Mutational analysis of a minibinder against a Haloarculaceae SHSP domain

The target was a small heat shock protein (SHSP) domain-containing protein from Haloarculaceae, or possibly one domain of it. Its site comprised mainly two β-strands and their adjoining loops.

Target sequence: MVTHHPAKGVELYREDDAFVVLVELSGFDREDVDLRWHDRHLHVEAERHDPGERSRVFHRSIGLPRSIREADITATIEDGVLEVTLPLDDREREGRRIDIT

Starting minibinder, 92 residues: LKLRVTVTVKIKIKGPVEFKLTVGLDPDDPNILVLKVRFNDDDYTFKFFLDPDGDNDYEIDFTMTDGDYEIDIKIKIDDDNNVKVTVKIEEL

In silico complex, binder last:
Amino acid sequence: MVTHHPAKGVELYREDDAFVVLVELSGFDREDVDLRWHDRHLHVEAERHDPGERSRVFHRSIGLPRSIREADITATIEDGVLEVTLPLDDREREGRRIDIT
Amino acid sequence: LKLRVTVTVKIKIKGPVEFKLTVGLDPDDPNILVLKVRFNDDDYTFKFFLDPDGDNDYEIDFTMTDGDYEIDIKIKIDDDNNVKVTVKIEEL
Repeated sequence: MVTHHPAKGVELYREDDAFVVLVELSGFDREDVDLRWHDRHLHVEAERHDPGERSRVFHRSIGLPRSIREADITATIEDGVLEVTLPLDDREREGRRIDIT
Repeated sequence: LKLRVTVTVKIKIKGPVEFKLTVGLDPDDPNILVLKVRFNDDDYTFKFFLDPDGDNDYEIDFTMTDGDYEIDIKIKIDDDNNVKVTVKIEEL
């Protein structure tokens, strides 16, 4: 069995009512990572200084194509992988009613 | 499924470089677009769900500084499934 070398990058999947974003963060601890949601974008930043090495700085901005229920976003990090679940906000599909006067 | 891919690569490194970029659909799931970037011994993978009903305007800005290099990968997919990829790699 060939052991996979962890790929750097971003994987974005769709479940029934949510997006799931996977971010490879090997080499960072949970306290090194800042995760924010703003204006359709998920922001992942990480910074780590190792003695005798240059700083490792990491920024990912991921703009999603659908509206997200921000209050229900969840995230876990295990084995160097950040998993973020972003539930869809169905209200955006209804559109905005415009009154005629 | 209609895909139009535009790729721009800028590599500012003195010396030999191995670089490969592939874009295509996942052979096991045709609703998944897979973009892979290999730079020397580093592999970067991006996967995106493409809803056949539309609404696929994703924006990715991936920046990382790792030792001797800075890599910046920007990916934009619009609602018509036009995929624009910009890769910039610069020696620090």

All structures and effects on binding were computed rather than measured.

Initially, binder strand 4 paired with the target's backbone from Lys8 to Leu12, and strand 5 and its following loop with the target's Val57 to Gly63. Each mutant was made from the best design so far, the incumbent. Residues below are the binder's unless assigned to the target.

The first mutant carried leucine in place of Phe49, which lay against target Tyr13 and Arg14, and phenylalanine in place of Asp57, which grazed target Gly63 to Pro65. Introduced into the incumbent, these produced a predicted loss in binding. No reliable pose emerged to explain it.

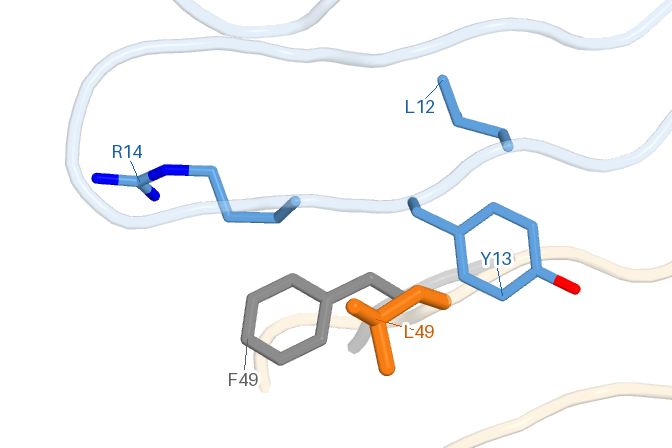
Leucine in place of Phe49 near target Leu12 to Arg14, with the old side chain gray, the new orange and the target's residues blue. Throughout, dashed lines are the polar contacts of just the one model drawn; the text follows the consensus of the predictions, so the two can differ.

Next came methionine in place of Tyr58, which touched target Leu12, Phe19, Leu64 and Pro65, and tyrosine in place of Phe62, which rested on target Arg60. Once these were introduced, the design became a weaker predicted binder, of uncertain placement. Methionine may have covered the hydrophobic patch less well than a ring.

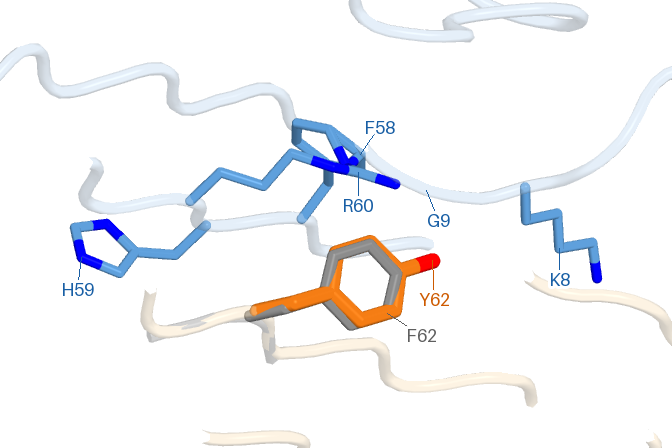
Tyrosine in place of Phe62, overlaid on the earlier pose, near target Gly9 and Arg60.

Leucine in place of Lys47, which contacted target Glu11, accompanied histidine in place of Asp61, a backbone partner of target Ser61. This binder greatly underperformed the incumbent in the prediction and could not be placed confidently. Losing a positive charge beside the glutamate may have contributed.

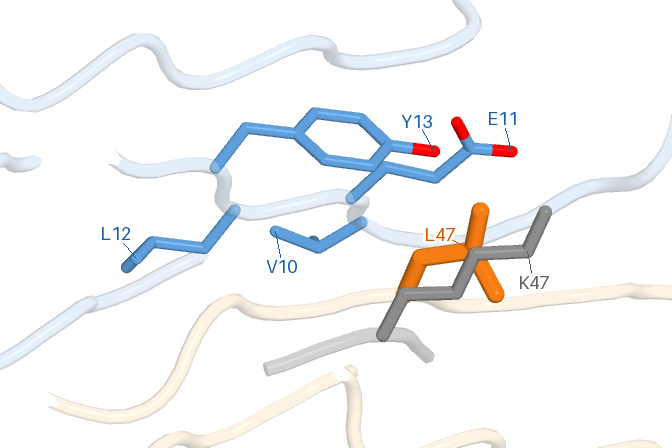
Leucine in place of Lys47, overlaid on the earlier pose, near target Val10 to Tyr13.

Valine in place of Ile60, which touched target Ile62, was paired with aspartate in place of Met64, which touched target Lys8 and Phe58. According to the prediction, this variant bound better, and it became the incumbent. Asp64 made no steady contact, but Val60 still met target Ile62, now joined by Phe48, and Asp51 switched its salt bridge from target Arg14 to Arg66. The smaller valine possibly made room for Phe48.

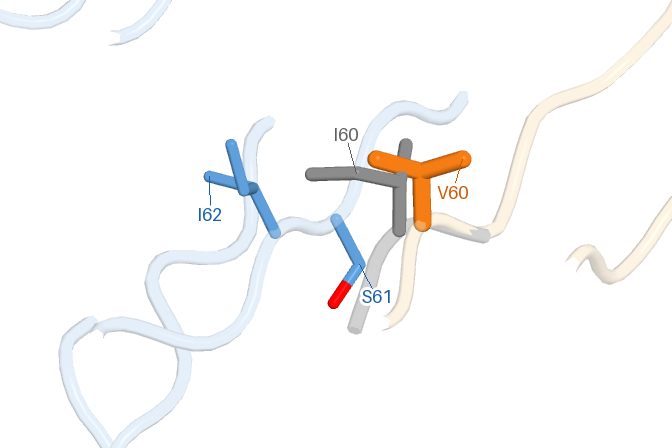
Valine in place of Ile60, beside target Ser61 and Ile62.

Glutamate in place of Pro52, which had no steady partner, came with proline in place of Asp55, which brushed target Pro65. The pair was likely an improvement and was carried forward. Glu52 stayed unengaged, while Pro55 settled against target Pro65, Tyr58 met target Leu64, and Asp61 hydrogen-bonded to target His59. Proline may have stiffened the loop while supplying a nonpolar surface.

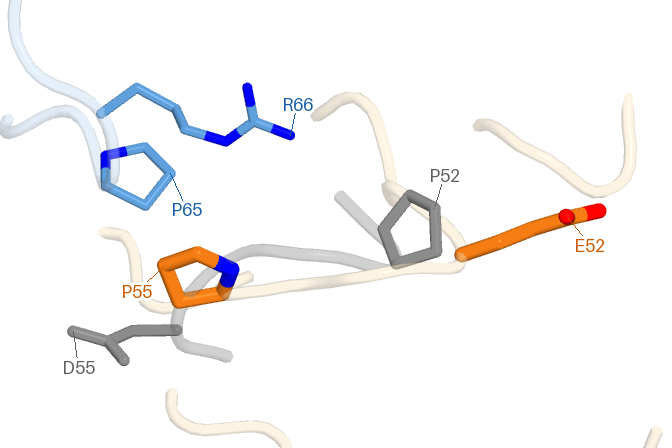
Proline in place of Asp55 and glutamate in place of Pro52, with target Pro65 and Arg66.

Another mutant had methionine in place of Phe46, which covered target Gly9 and Val10, and glycine in place of Phe62, which lay on target Arg60. These produced a large loss in computed binding. Both new residues only skimmed the target, and Phe48 left target Ile62, suggesting that the rings had supported the surrounding packing.

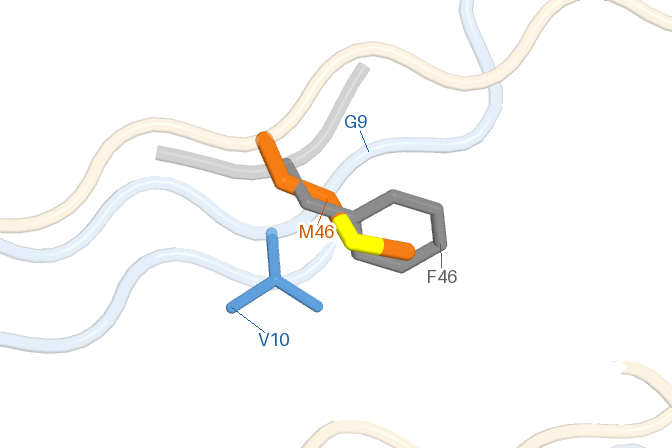
Methionine in place of Phe46, beside target Gly9 and Val10.

Aspartate in place of Glu59, which hydrogen-bonded to target His41, was combined with tyrosine in place of Phe62, on target Arg60. The design became a weaker binder in the model. Asp59 kept the bond, and Tyr62 added one to target Arg60, but Phe48, Asp51 and Asp61 lost interactions with target Ile62, Arg66 and His59, respectively. Those losses perhaps outweighed the gains.

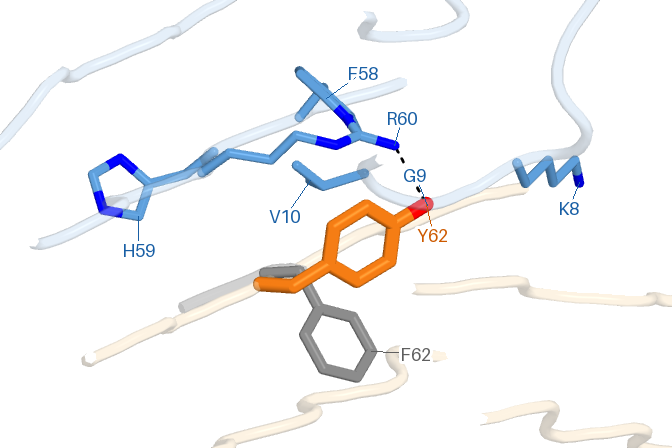
Tyrosine in place of Phe62, near target Gly9, Val10 and Arg60.

Valine in place of Ile13 and aspartate in place of Lys74 altered two positions without steady target contact. The binder bearing them was predicted to outperform the incumbent and replaced it. Neither new residue engaged the target, so the contacts left the gain unexplained.

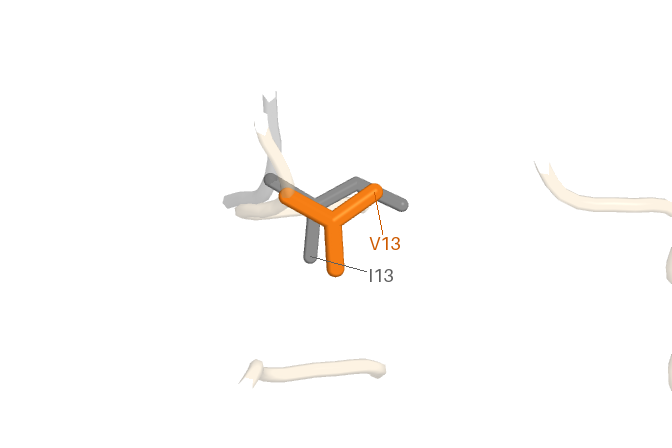
Valine in place of Ile13, with no target residue close enough to draw.

Glutamine in place of Phe49, which touched target Arg14, accompanied isoleucine in place of Pro55, which touched target Pro65. According to the prediction, this variant bound about as well as the incumbent, which was retained. Gln49 hydrogen-bonded to the backbone of target Leu12 and Arg14, possibly offsetting looser contact around target Leu64 and Pro65.

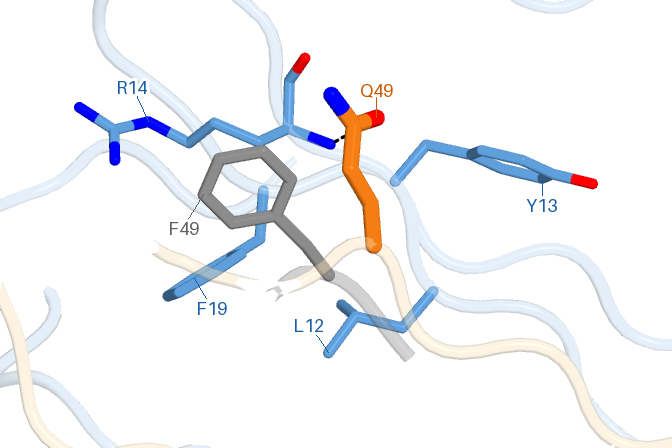
Glutamine in place of Phe49, near target Leu12, Tyr13, Arg14 and Phe19.

Glutamate in place of Val60, against target Ile62, came with leucine in place of Phe62, against target Arg60. This was likely a major setback, and no dependable pose was found. A charge facing isoleucine was a plausible cause, though the lost ring could also have mattered.

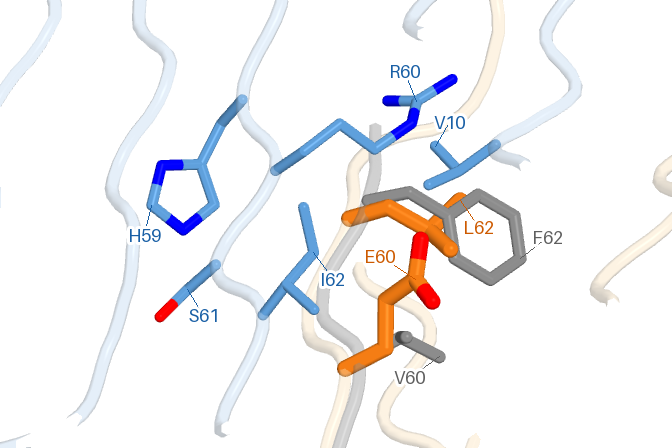
Glutamate in place of Val60 and leucine in place of Phe62, near target Val10, Arg60 and Ile62.

Aspartate in place of Phe48, which met target Ile62, was tested with threonine in place of Asp57, which grazed target Gly63 to Pro65. Together they produced a steep predicted loss in binding and an uncertain pose. A carboxylate probably could not replace the ring's hydrophobic contact.

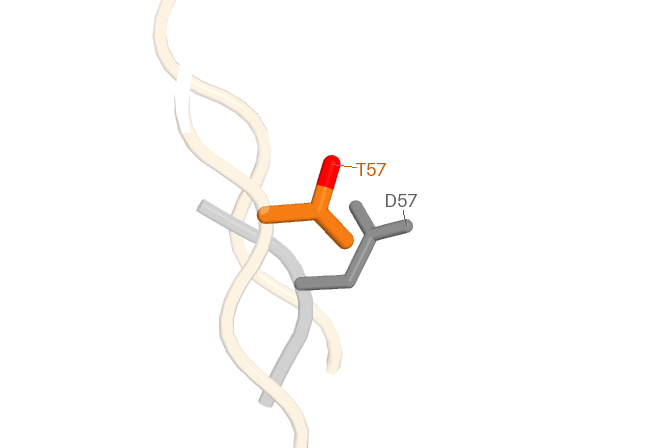
Threonine in place of Asp57, with no target residue close enough to draw.

Valine in place of Asp57, at that same marginal contact, accompanied serine in place of Asp61, which bonded to target His59 and Ser61. With these introduced, modelled binding became weaker. The new serine kept its backbone pairing but lost target His59, and packing against target Ile62, Leu64 and Pro65 diminished. Serine may have been too short to reach the histidine.

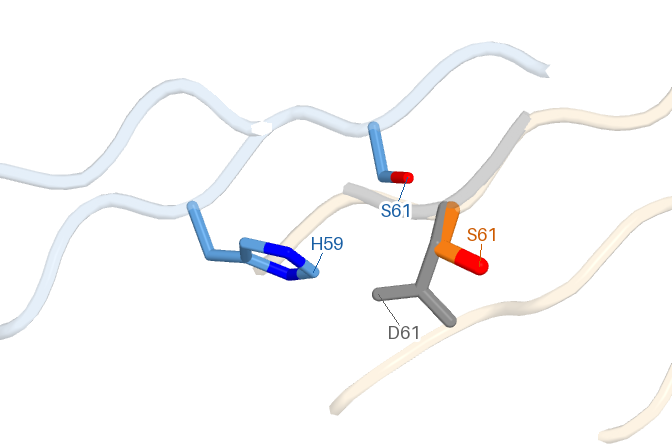
Serine in place of Asp61, beside target His59 and Ser61.

Aspartate in place of Asn56, which brushed target Pro65, was paired with serine in place of Thr63, which hydrogen-bonded to target Val57, His59 and Arg60. This binder fell far below the incumbent in the prediction. Asp56 had no steady partner, and Ser63 lost the bond to target Val57 and the packing against target His59. Threonine's methyl group may have helped seat the strand.

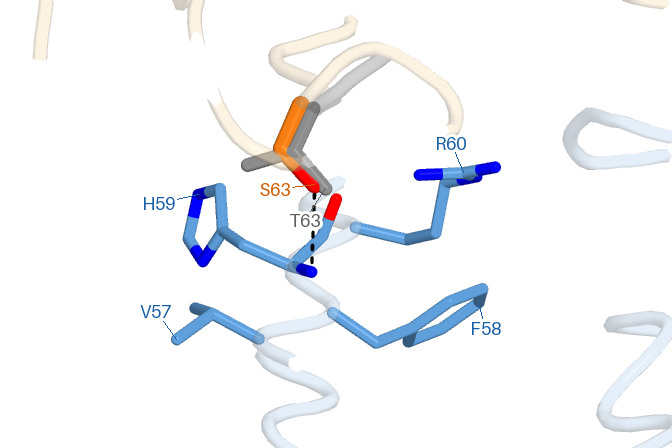
Serine in place of Thr63, beside target Val57 to Arg60.

Glutamate in place of Phe48, on target Ile62, came with leucine in place of Asp61, the partner of target His59. According to the prediction, this variant bound far worse, without a trustworthy pose. Putting charge at a nonpolar contact and hydrocarbon at a polar one may have spoiled both.

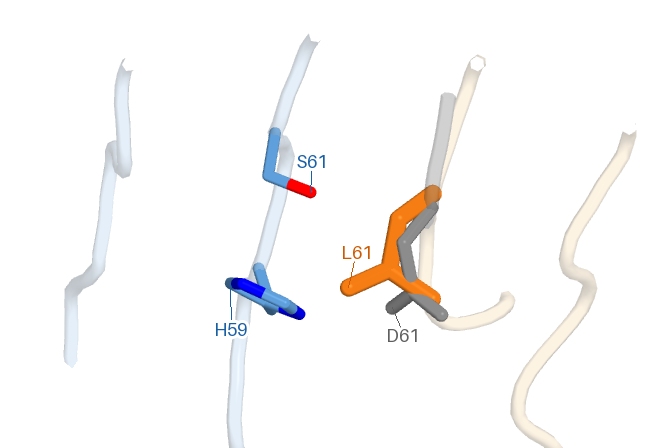
Leucine in place of Asp61, overlaid on the earlier pose, near target His59 and Ser61.

Isoleucine in place of Phe49, on target Arg14, accompanied serine in place of Thr63, bonded to target Val57, His59 and Arg60. The combination was likely a setback. Ile49 reached target Leu12 to Arg14, but Ser63 no longer lay against target His59 and Tyr58 left target Leu64, again suggesting a role for threonine's methyl group.

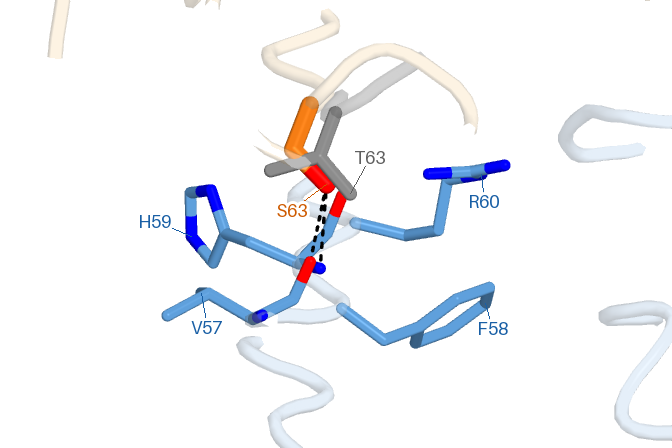
Serine in place of Thr63, with target Val57, Phe58, His59 and Arg60.

Glutamate in place of Phe46, over target Gly9 and Val10, was joined by aspartate in place of Lys47, beside target Glu11. These produced a large predicted loss in binding and left the pose unresolved. Repulsion from the target's glutamate and burial of charge were both plausible causes.

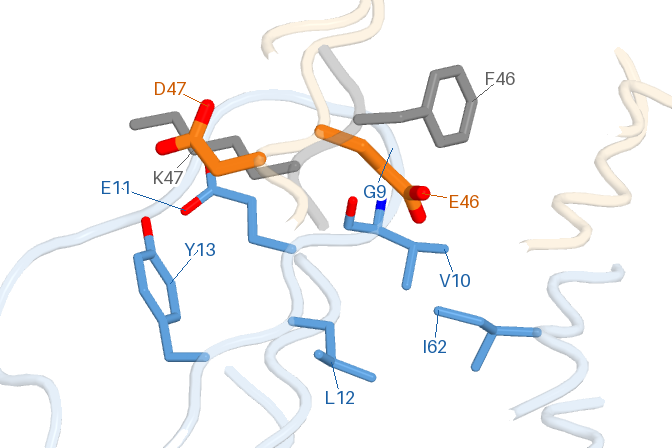
Glutamate in place of Phe46 and aspartate in place of Lys47, overlaid on the earlier pose, near target Gly9 to Tyr13.

Glutamate in place of Phe46, over target Gly9 and Val10, was also tried with isoleucine in place of Tyr58, which touched target Leu12, Leu64 and Pro65. The design became a much weaker predicted binder. The pose shifted: Glu46 formed a salt bridge with target Arg60, Ile58 met target Ile62, and salt bridges to target Lys8 and Arg66 were lost. The new ion pair apparently could not compensate for two missing rings.

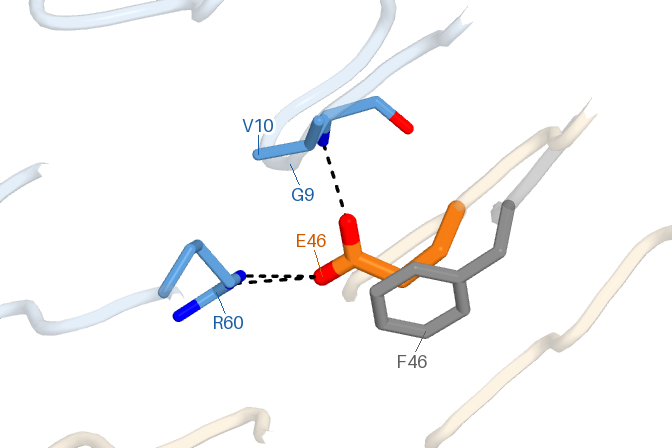
Glutamate in place of Phe46, near target Gly9, Val10 and Arg60.

Isoleucine in place of Val13, a reversion away from the interface, came with leucine in place of Pro55, which rested on target Pro65. This binder underperformed the incumbent in the model. Leu55 made no steady contact, and Tyr58 and Val60 left target Leu64 and Ile62, respectively. Proline may have fitted this loop better than leucine, although the reversion could have contributed.

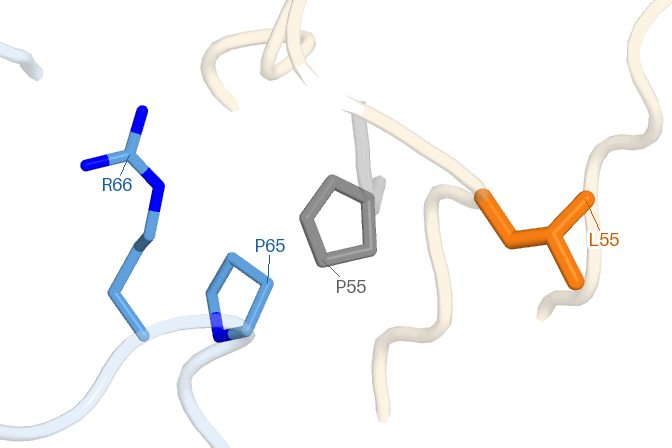
Leucine in place of Pro55, with target Pro65 and Arg66.

Valine in place of Glu59, bonded to target His41 and Gly63, accompanied proline in place of Asp61, bonded to target His59 and Ser61. The variant was predicted to bind far worse and had no reliable placement. Proline lacks an amide hydrogen and probably interrupted the strand pairing.

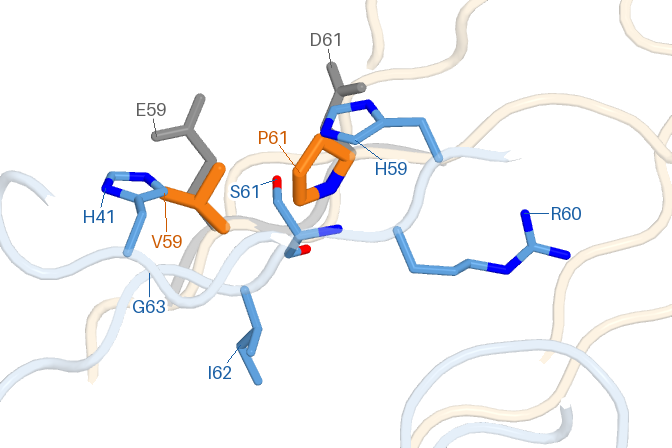
Valine in place of Glu59 and proline in place of Asp61, overlaid on the earlier pose, near target His41 and His59 to Gly63.

The best design was the eighth mutant, which had accumulated Val13, Glu52, Pro55, Val60, Asp64 and Asp74. Its interface was modelled with confidence, and its predicted binding was far better than the starting design's.

Final sequence: LKLRVTVTVKIKVKGPVEFKLTVGLDPDDPNILVLKVRFNDDDYTFKFFLDEDGPNDYEVDFTDTDGDYEIDIDIKIDDDNNVKVTVKIEEL

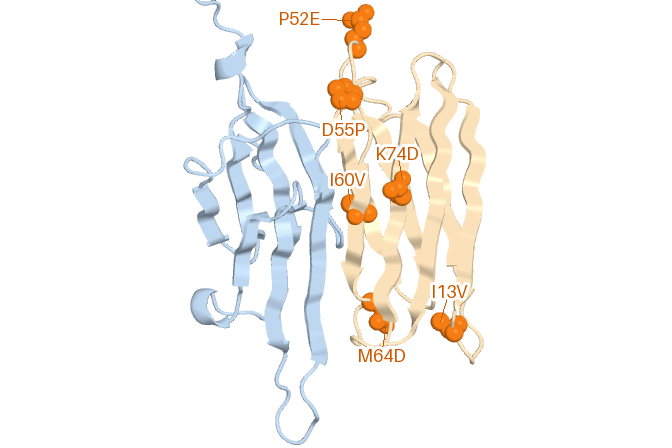
The final complex, with the target pale blue, the binder pale orange and side chains that differ from the start as orange spheres.

Overall, the predictions favored two binder strands paired with the target's backbone around a hydrophobic center. They favored aromatic rings at Phe46 against target Gly9 and Val10, Phe48 against target Ile62, Tyr58 against target Leu12, Leu64 and Pro65, and Phe62 against target Arg60, with compact nonpolar residues at Val60 and Pro55. Among polar positions, they preferred Lys47 beside target Glu11, Glu59 and Asp61 bonded to target His41 and His59, and threonine over serine at position 63. At the rim, acidic Asp42, Asp51 and Asp68 complemented the target's basic Lys8, Arg14, Arg66 and Arg54.

The predictions disfavored mutants that put acids at positions 46, 48 or 60, replaced Tyr58, Phe62, Lys47, Asp57 or Asp61, or introduced proline into a pairing strand, whereas position 49 accepted glutamine. Because every mutant carried two mutations, these preferences for individual positions remained inferences.